# Supplementary Note: A Strand-Pairing Minibinder Modelled Against Yeast dTMP Kinase

The target is dTMP kinase from Saccharomycetales, and the binder is a minibinder of 64 residues.

Target sequence: MTRGRLILIEGLDRTGKTTQSNILLDKLKPNATLIKFPDRSTEIGQLIDKYLTDRSFVLPDQAVHLLFSANRWEVAQSIRELLLAGKHVVLDRYVYSGIAYSAAKGVAGMDRNWCLQPDKGLLKPDLTIFLTNANVCENQSRQGFGDERYEVSEFQQEVKKQFYKVFEDLEKNKIP

Starting binder sequence: MRVRVERTDDGSYAIYFGDDNEPVLTLKAKSFKLLFPPLDFDDDDDDDDDSIIIIEFDDDDDDD

Modelled complex:
Amino acid sequence: MTRGRLILIEGLDRTGKTTQSNILLDKLKPNATLIKFPDRSTEIGQLIDKYLTDRSFVLPDQAVHLLFSANRWEVAQSIRELLLAGKHVVLDRYVYSGIAYSAAKGVAGMDRNWCLQPDKGLLKPDLTIFLTNANVCENQSRQGFGDERYEVSEFQQEVKKQFYKVFEDLEKNKIP
Amino acid sequence: MRVRVERTDDGSYAIYFGDDNEPVLTLKAKSFKLLFPPLDFDDDDDDDDDSIIIIEFDDDDDDD
């Protein structure tokens, strides 16, 4: 078998997701690559970065959602090529983050189904690992939490709820 | 593809793809839940290859 596996790690901010992604990469053989979303190094990614780090930079919520999706599409072919070459790909956030974070905003018309549509056709993960903490609140004051637009405790709690709704949708075969 | 999870002797969870003898990864966690368990309804062998694992951990507490 020569095809690589696509492994997705999802979770809230400050769940140790970056640490766990690096641990997974270290355990996979040297034929593995880590890709983080959003990829802030692209021109689209730089707009996303500005939105996340500069609270005075205003974009319509629909436009923001579409930028995150476009950012994932920028690397879709590269992921496919890595997998075909027998290399594993570990994703730190992907489609489920896109749905959960946008739906958590509660904007009329931006339900989970709407949020999914621009990502349809992206490669499906072979395995998704969702990382969560039972009691995480006391660790959220560490190292940079609160610096970016979405790093608000109340919002993160709504995002957690939306992740579980996404997984419920998957069980009901509502997300292909 | 099916995902199998086995608890190791040291209390970790080893995750396997299909019939592989080597785990794809091994995790230490306080709790572990497989959303698409190999038992019943959503894993019917059609060509269903998405597996979702929820891992809940509490790193502040080393057990007892």

All structures described here were modelled, and every statement about binding rests on a computed judgement of the modelled interface, not on a measurement.

## Strand 5, the loop before it, and strand 2

The first design carried D49L + D50Q + I52V, at the end of the binder's acidic loop and the start of its strand 5. It was predicted to bind more tightly than the starting design. D50 had packed against the target's K124 and formed a salt bridge with it; Q50 kept the packing, gave up the salt bridge and gained a hydrogen bond to the target's Y96. At position 52, isoleucine had touched the target's T128, F167 and L170, and valine kept the first two. Residue 49 made only faint contact near the target's D126 before and after. Removing an acid beside that aspartate may have eased repulsion, but the three mutations came together and their shares cannot be separated. All three entered the template.

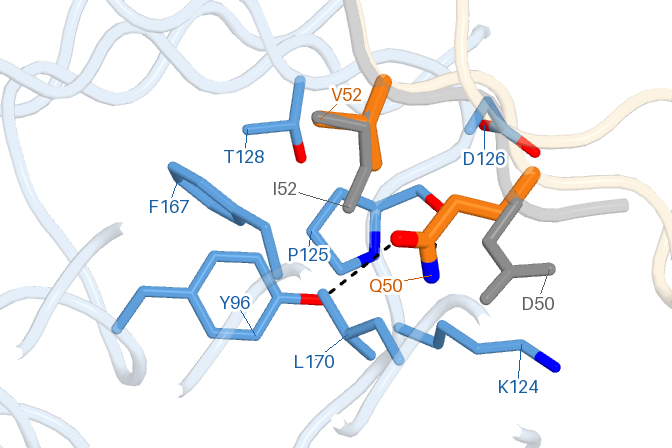
Close-up of D50Q + I52V, with the old side chains in gray, the new ones in orange, and target residues including Y96, K124, T128 and F167 in blue. Dashes in these pictures mark polar contacts in a single prediction; only those that persist from model to model count as bonds in the text.

The next design changed strand 2 of the binder, with F17V. By the model, it was far less likely to bind. In the template, F17 lay against the target's I7 and L127, a nonpolar patch suited to an aromatic ring. With V17 the model did not settle on a trustworthy placement, so there were no new contacts to compare and the cause stays open. The template kept F17.

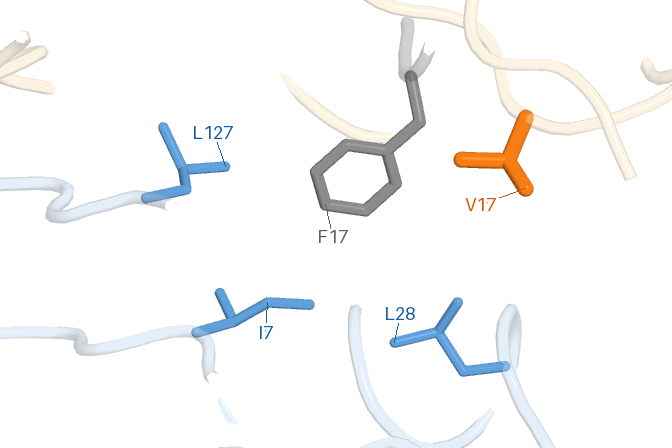
Close-up of F17V, with the variant laid onto the earlier design's pose, near the target's I7, L28 and L127.

Three mutations were then combined, V24Y + S51M + V52Y, the first in strand 3 and the others in strand 5. The model expected much weaker binding. V24 had touched the target's L24, V52 had packed on T128 and F167, and S51 had paired through its backbone with the target's D126 and T128. None of these could be followed into the new design, whose placement was unreliable. All three new side chains are larger than the old ones, and crowding is a plausible cause, though no single mutation can be blamed. The template was unchanged.

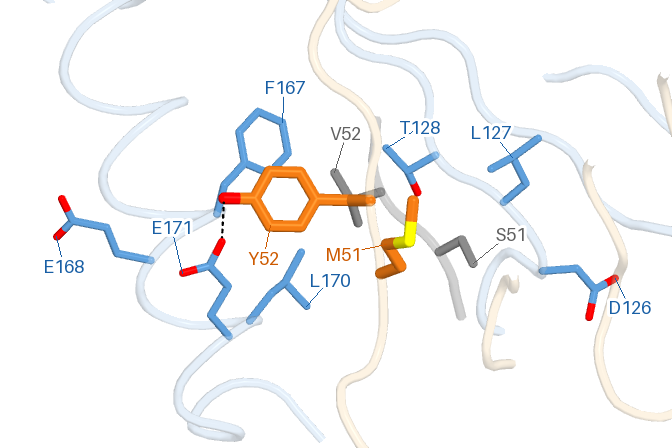
Close-up of S51M + V52Y, with target residues including L127, T128, F167 and L170.

## The loop at residues 35 to 38, and strand 2 again

F36P altered the loop that faces the target's helix around L170. This design was predicted to bind far more tightly than the template. F36 had packed on the target's L170 and E171, whereas P36 only grazed E171. Elsewhere, M1 gained contact with the target's D126 and F17 with its R5, while V3 lost L127 and F57 lost a backbone hydrogen bond with A134. This mixed exchange does not account for so large a gain. P36 joined the template.

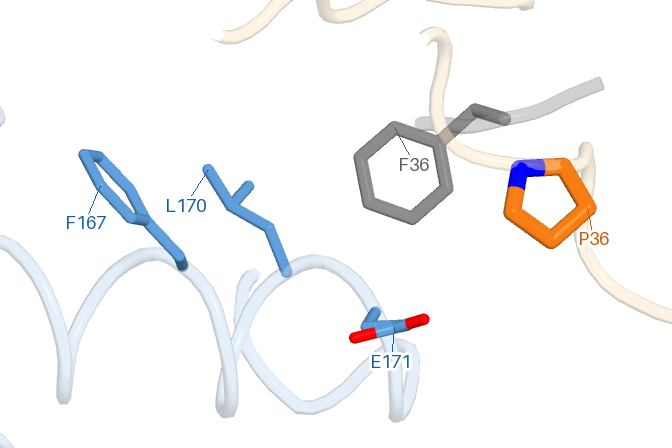
Close-up of F36P, with the target's F167, L170 and E171.

F17E returned to strand 2. Its predicted binding was about level with the template's. F17 now packed on the target's R5, I7 and L127; E17 gave up that packing and formed a salt bridge with R5. The binder's M1 also moved into contact with L127 and bonded through its backbone to D126, while K33 lost its salt bridge with the target's E171. The new M1 contacts may have helped cover for the missing ring. The template retained F17.

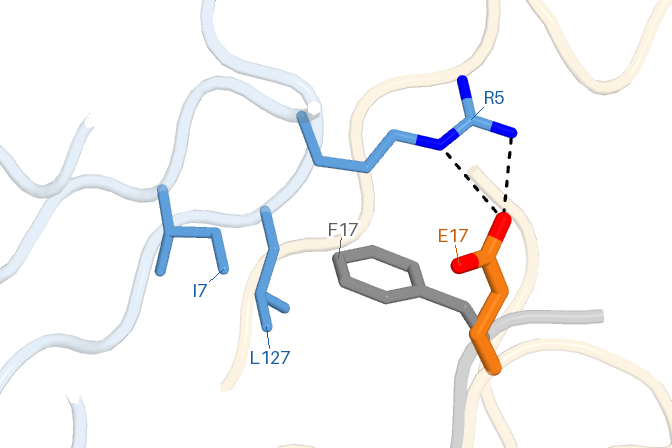
Close-up of F17E, with the target's R5, I7 and L127.

## Along strand 5 and across to the L35 loop

I53Y fell in the middle of strand 5, which pairs with the target strand running from L127 to T132. Binding was predicted to be far weaker. I53 had packed on L127 and formed backbone hydrogen bonds with T128 and F130; Y53 kept L127 and T128 but lost the bond to F130. The whole pose shifted, and Q50 lost its hydrogen bond to Y96. Tyrosine's extra bulk probably fitted poorly here. I53 stayed in the template.

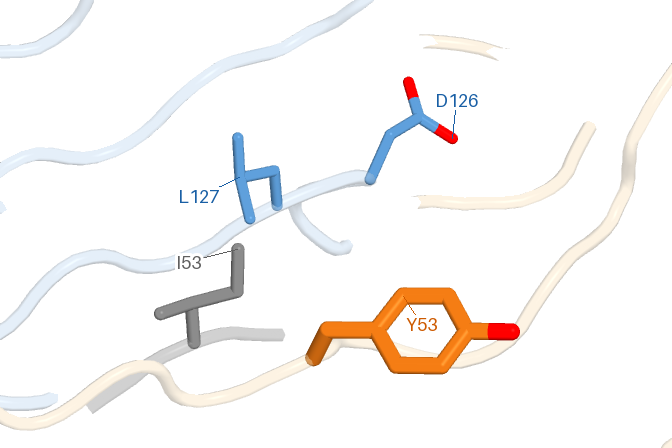
Close-up of I53Y, with the old binder laid onto the new pose, near the target's D126 and L127.

E56R came further along the same strand. The model saw essentially no change in binding. E56 had packed on the target's N133, while R56 made only light contact with T132. Q50 lost its hydrogen bonds to Y96 and T128 in this model. Reversing the charge at 56 without a predicted penalty suggests that charge matters little there. The mutation was not carried forward.

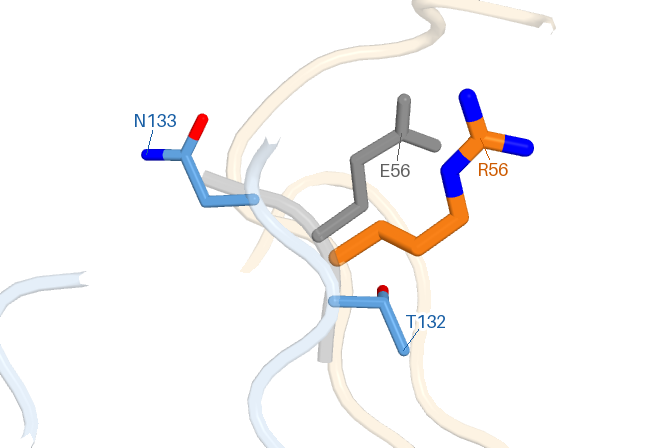
Close-up of E56R, with the target's T132 and N133.

With L35Y, the mutation lay in the loop near the target's E171. The design was much less likely to bind, by the model. Both L35 and Y35 packed on E171, but K33 lost its salt bridge with that same residue and P38 lost its contact with N173. The K33 loss had also appeared with F17E, at no predicted cost, so it is a weak explanation alone. The larger, more polar side chain may simply have suited the site less well. L35 remained.

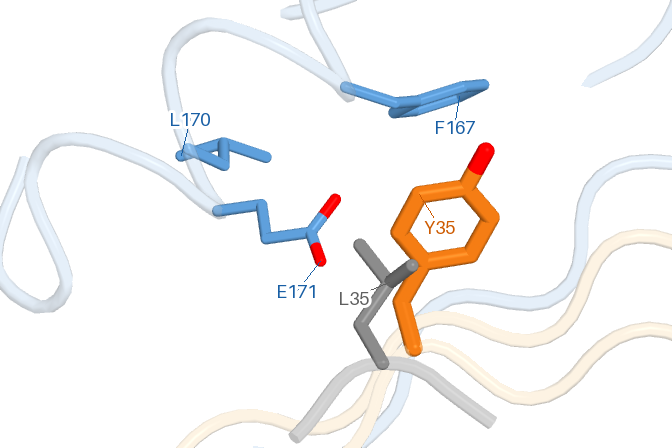
Close-up of L35Y, with the target's F167, L170 and E171.

S51G stripped the side chain from the first residue of strand 5. Much weaker binding was predicted. Yet G51 kept the backbone hydrogen bonds that S51 had made with the target's D126 and T128. Nearby, Q50 lost its packing on P125 and its bond to T128, while L35 gained F167. Glycine is more flexible than serine, which may have cost the strand some order, but the contacts themselves do not show why the drop was so large. The template kept S51.

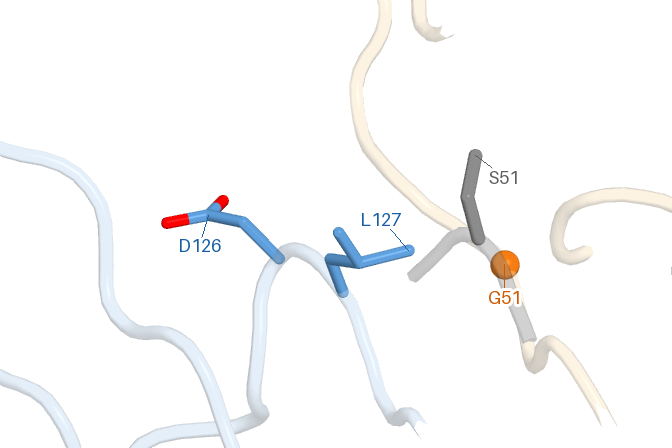
Close-up of S51G, with the target's D126 and L127.

F57L sat at the far end of strand 5. It was predicted to bind about as well as the template. F57 had packed on the target's Q20 and L131; L57 kept L131, lost Q20 and gained a backbone hydrogen bond with T132. Leucine is also nonpolar, which may be enough for the contact with L131. Q50 lost several contacts here too, again with no predicted penalty. F57 was retained.

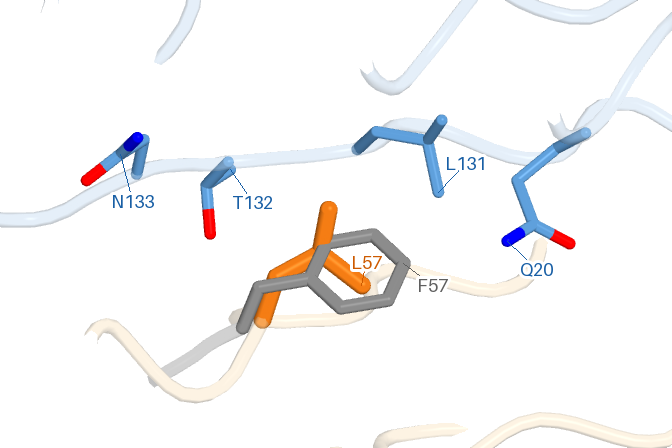
Close-up of F57L, with target residues Q20, L131, T132 and N133.

## Positions 52, 56 and 17

V52N put an amide where valine had lightly touched the target's T128 and L170. The result was a far weaker predicted interaction. N52 packed on T128 but no longer reached L170, and the pose shifted, with F17 losing R5 and Q50 losing its bond to Y96. A polar side chain was probably a poor match for the nonpolar surface around L170. V52 stayed.

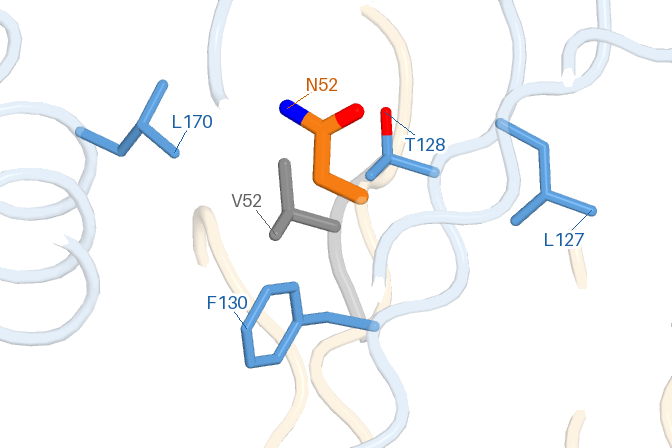
Close-up of V52N, with the target's L127, T128, F130 and L170.

E56T replaced the acid at 56 with a small, uncharged side chain. No real change in binding was predicted. Contact moved from the target's N133 to T132 and A134, and F57 regained a backbone hydrogen bond with A134, while Q50 lost contacts with Y96, P125 and T128. As with E56R, the position appeared to need no particular charge. E56 was kept.

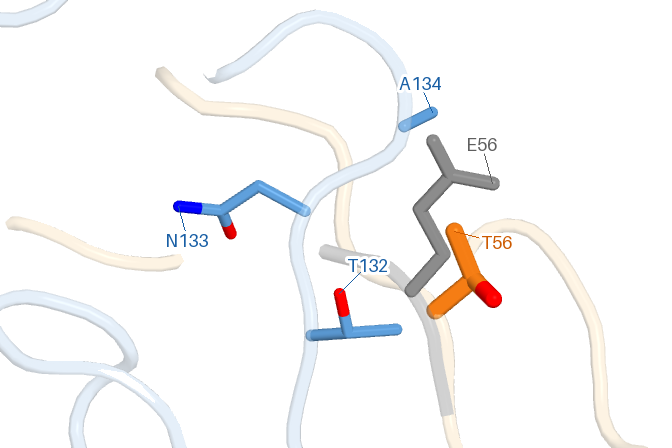
Close-up of E56T, with the target's T132, N133 and A134.

F17S placed a small polar residue in strand 2. The model rated it about equal to the template. F17's packing on R5, I7 and L127 disappeared, and S17 made no lasting contact with the target. M1 again took up contacts with D126 and L127, as it had with F17E, so the same compensation may have been at work. The template still carried F17.

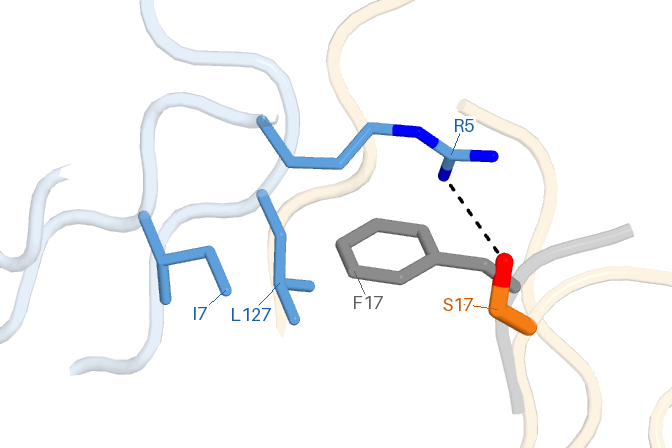
Close-up of F17S, with the target's R5, I7 and L127.

V52L kept position 52 nonpolar but made it larger. Binding was predicted to be far weaker, even though L52 packed on the target's T128 and F167 more firmly than V52 had touched its neighbors. Q50 lost contacts with Y96, P125 and T128, but the same losses had accompanied E56T harmlessly. The added size may be the problem. V52 remained in place.

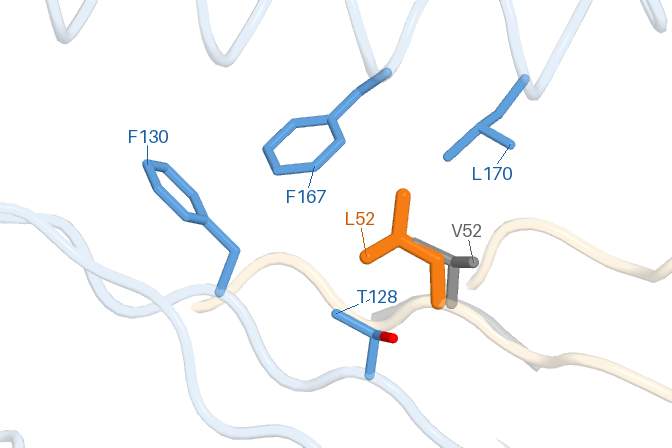
Close-up of V52L, with the target's T128, F130, F167 and L170.

F17Y + P38H + V52T changed strand 2, the L35 loop and strand 5 together. By the model, this design was far less likely to bind. The template's F17 packed on the target's R5, I7 and L127, P38 on N173, and V52 lightly on T128 and L170. The new placement was too uncertain to show what became of these contacts, and the result cannot be assigned to any one mutation. None was carried forward.

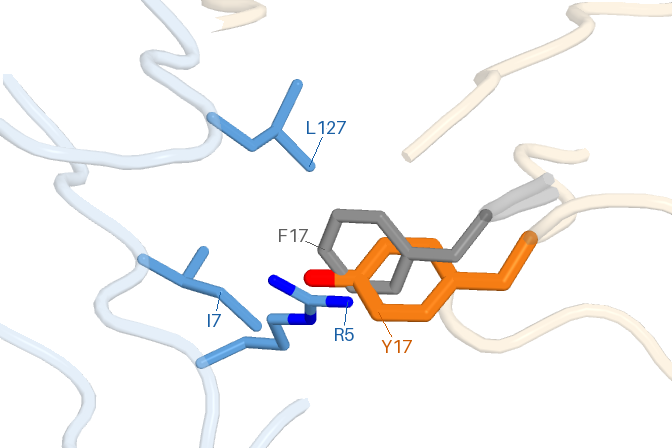
Close-up of F17Y, with the target's R5, I7 and L127.

## Strand 3 and the acidic loops

L27F enlarged a strand 3 side chain that had only brushed the target's Q20. The design was predicted to bind more tightly than the template. F27 itself made no steady contact with the target. Instead, F17 gained D126, I53 exchanged L127 for I129, and D59 formed a hydrogen bond to N139. Any benefit therefore seems indirect, and the contacts do not settle its origin. F27 entered the template.

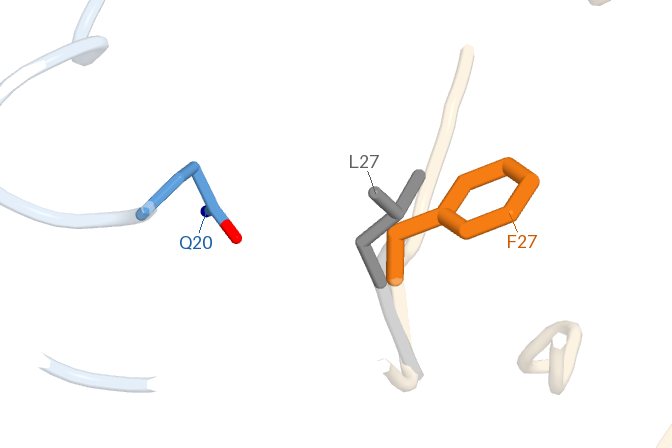
Close-up of L27F, with the target's Q20.

Q50A tested the loop position just before strand 5. Predicted binding fell sharply. Q50 had hydrogen-bonded to the target's Y96 and T128 and packed on K124 and P125; A50 only skimmed P125 and D126. D47 also lost a salt bridge with R3, and the backbone of D48 lost a hydrogen bond to K124. Since E56R had lost both Q50 hydrogen bonds without penalty, the wider loss of contact, including K124, is the likelier reason: alanine is too short to replace it. Q50 stayed.

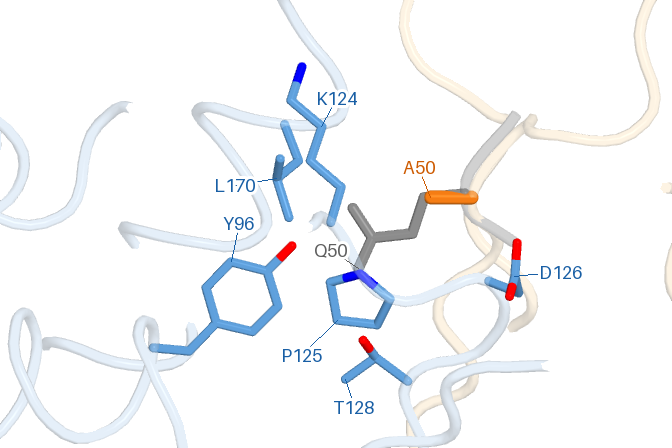
Close-up of Q50A, with target residues Y96, K124, P125, D126, T128 and L170.

D43E lengthened an acid in the loop without altering its charge. Predicted binding was practically unchanged. Neither side chain steadily touched the target, which fits the result. V3 gained L127 and D59 lost its bond to N139. D43 was retained.

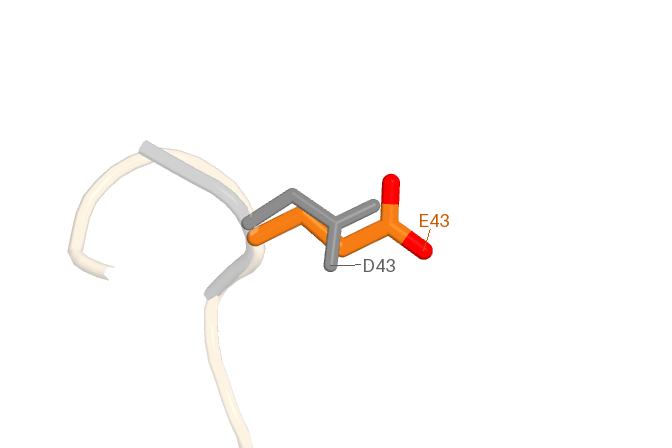
Close-up of D43E, where no target residue is near enough to be drawn.

D62L exchanged an acid near the end of the chain for a nonpolar residue. The model again placed it level with the template. D62 had no steady contact, while L62 packed on the target's G16; T26 gained a hydrogen bond to K27, and D59 lost its bond to N139. The new contact brought no predicted advantage, and D62 stayed.

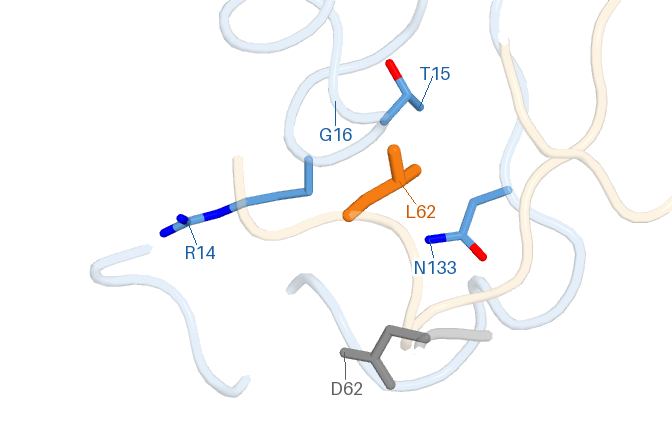
Close-up of D62L, with the old binder laid onto the new pose, near the target's R14, T15, G16 and N133.

## The final complex and what this target wants

The best design overall was the one that introduced L27F, which also carried F36P, D49L, D50Q and I52V. It was predicted to bind far more tightly than the starting design.

Final binder sequence: MRVRVERTDDGSYAIYFGDDNEPVLTFKAKSFKLLPPPLDFDDDDDDDLQSVIIIEFDDDDDDD

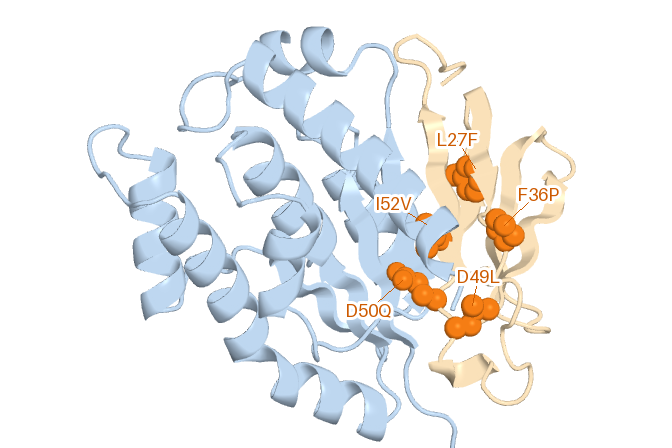
The whole final complex, with the target in pale blue, the binder in pale orange, and the side chains that differ from the start as orange spheres.

The predictions favor a binder that pairs a strand with the target's D126 to T132 segment. Binder residues 51 to 57 carry that pairing. Position 53 favored isoleucine over tyrosine, and 51 favored serine over glycine. Position 52 favored valine: asparagine and leucine each did much worse alone, which points to a compact, nonpolar side chain. Its replacement of isoleucine came with other mutations, so that comparison remains unproven.

Just before the strand, position 50 needs a side chain long enough to reach the target's K124 and Y96. Glutamine did this and alanine did not, although the gain over aspartate was never isolated. Facing the target's L170 and E171, leucine was preferred to tyrosine at 35, and proline strongly to phenylalanine at 36, for reasons the contacts leave unclear. Phenylalanine at 27 also helped, apparently without touching the target.

Position 17 resists a simple rule. Phenylalanine packed well on R5, I7 and L127, and glutamate and serine were tolerated, yet valine did far worse in an earlier template. Positions 56 and 57 accepted the changes tried, as did 43 and 62. The predictions advise most caution with added bulk at 52 and 53, polarity at 52, and shortened side chains at 50.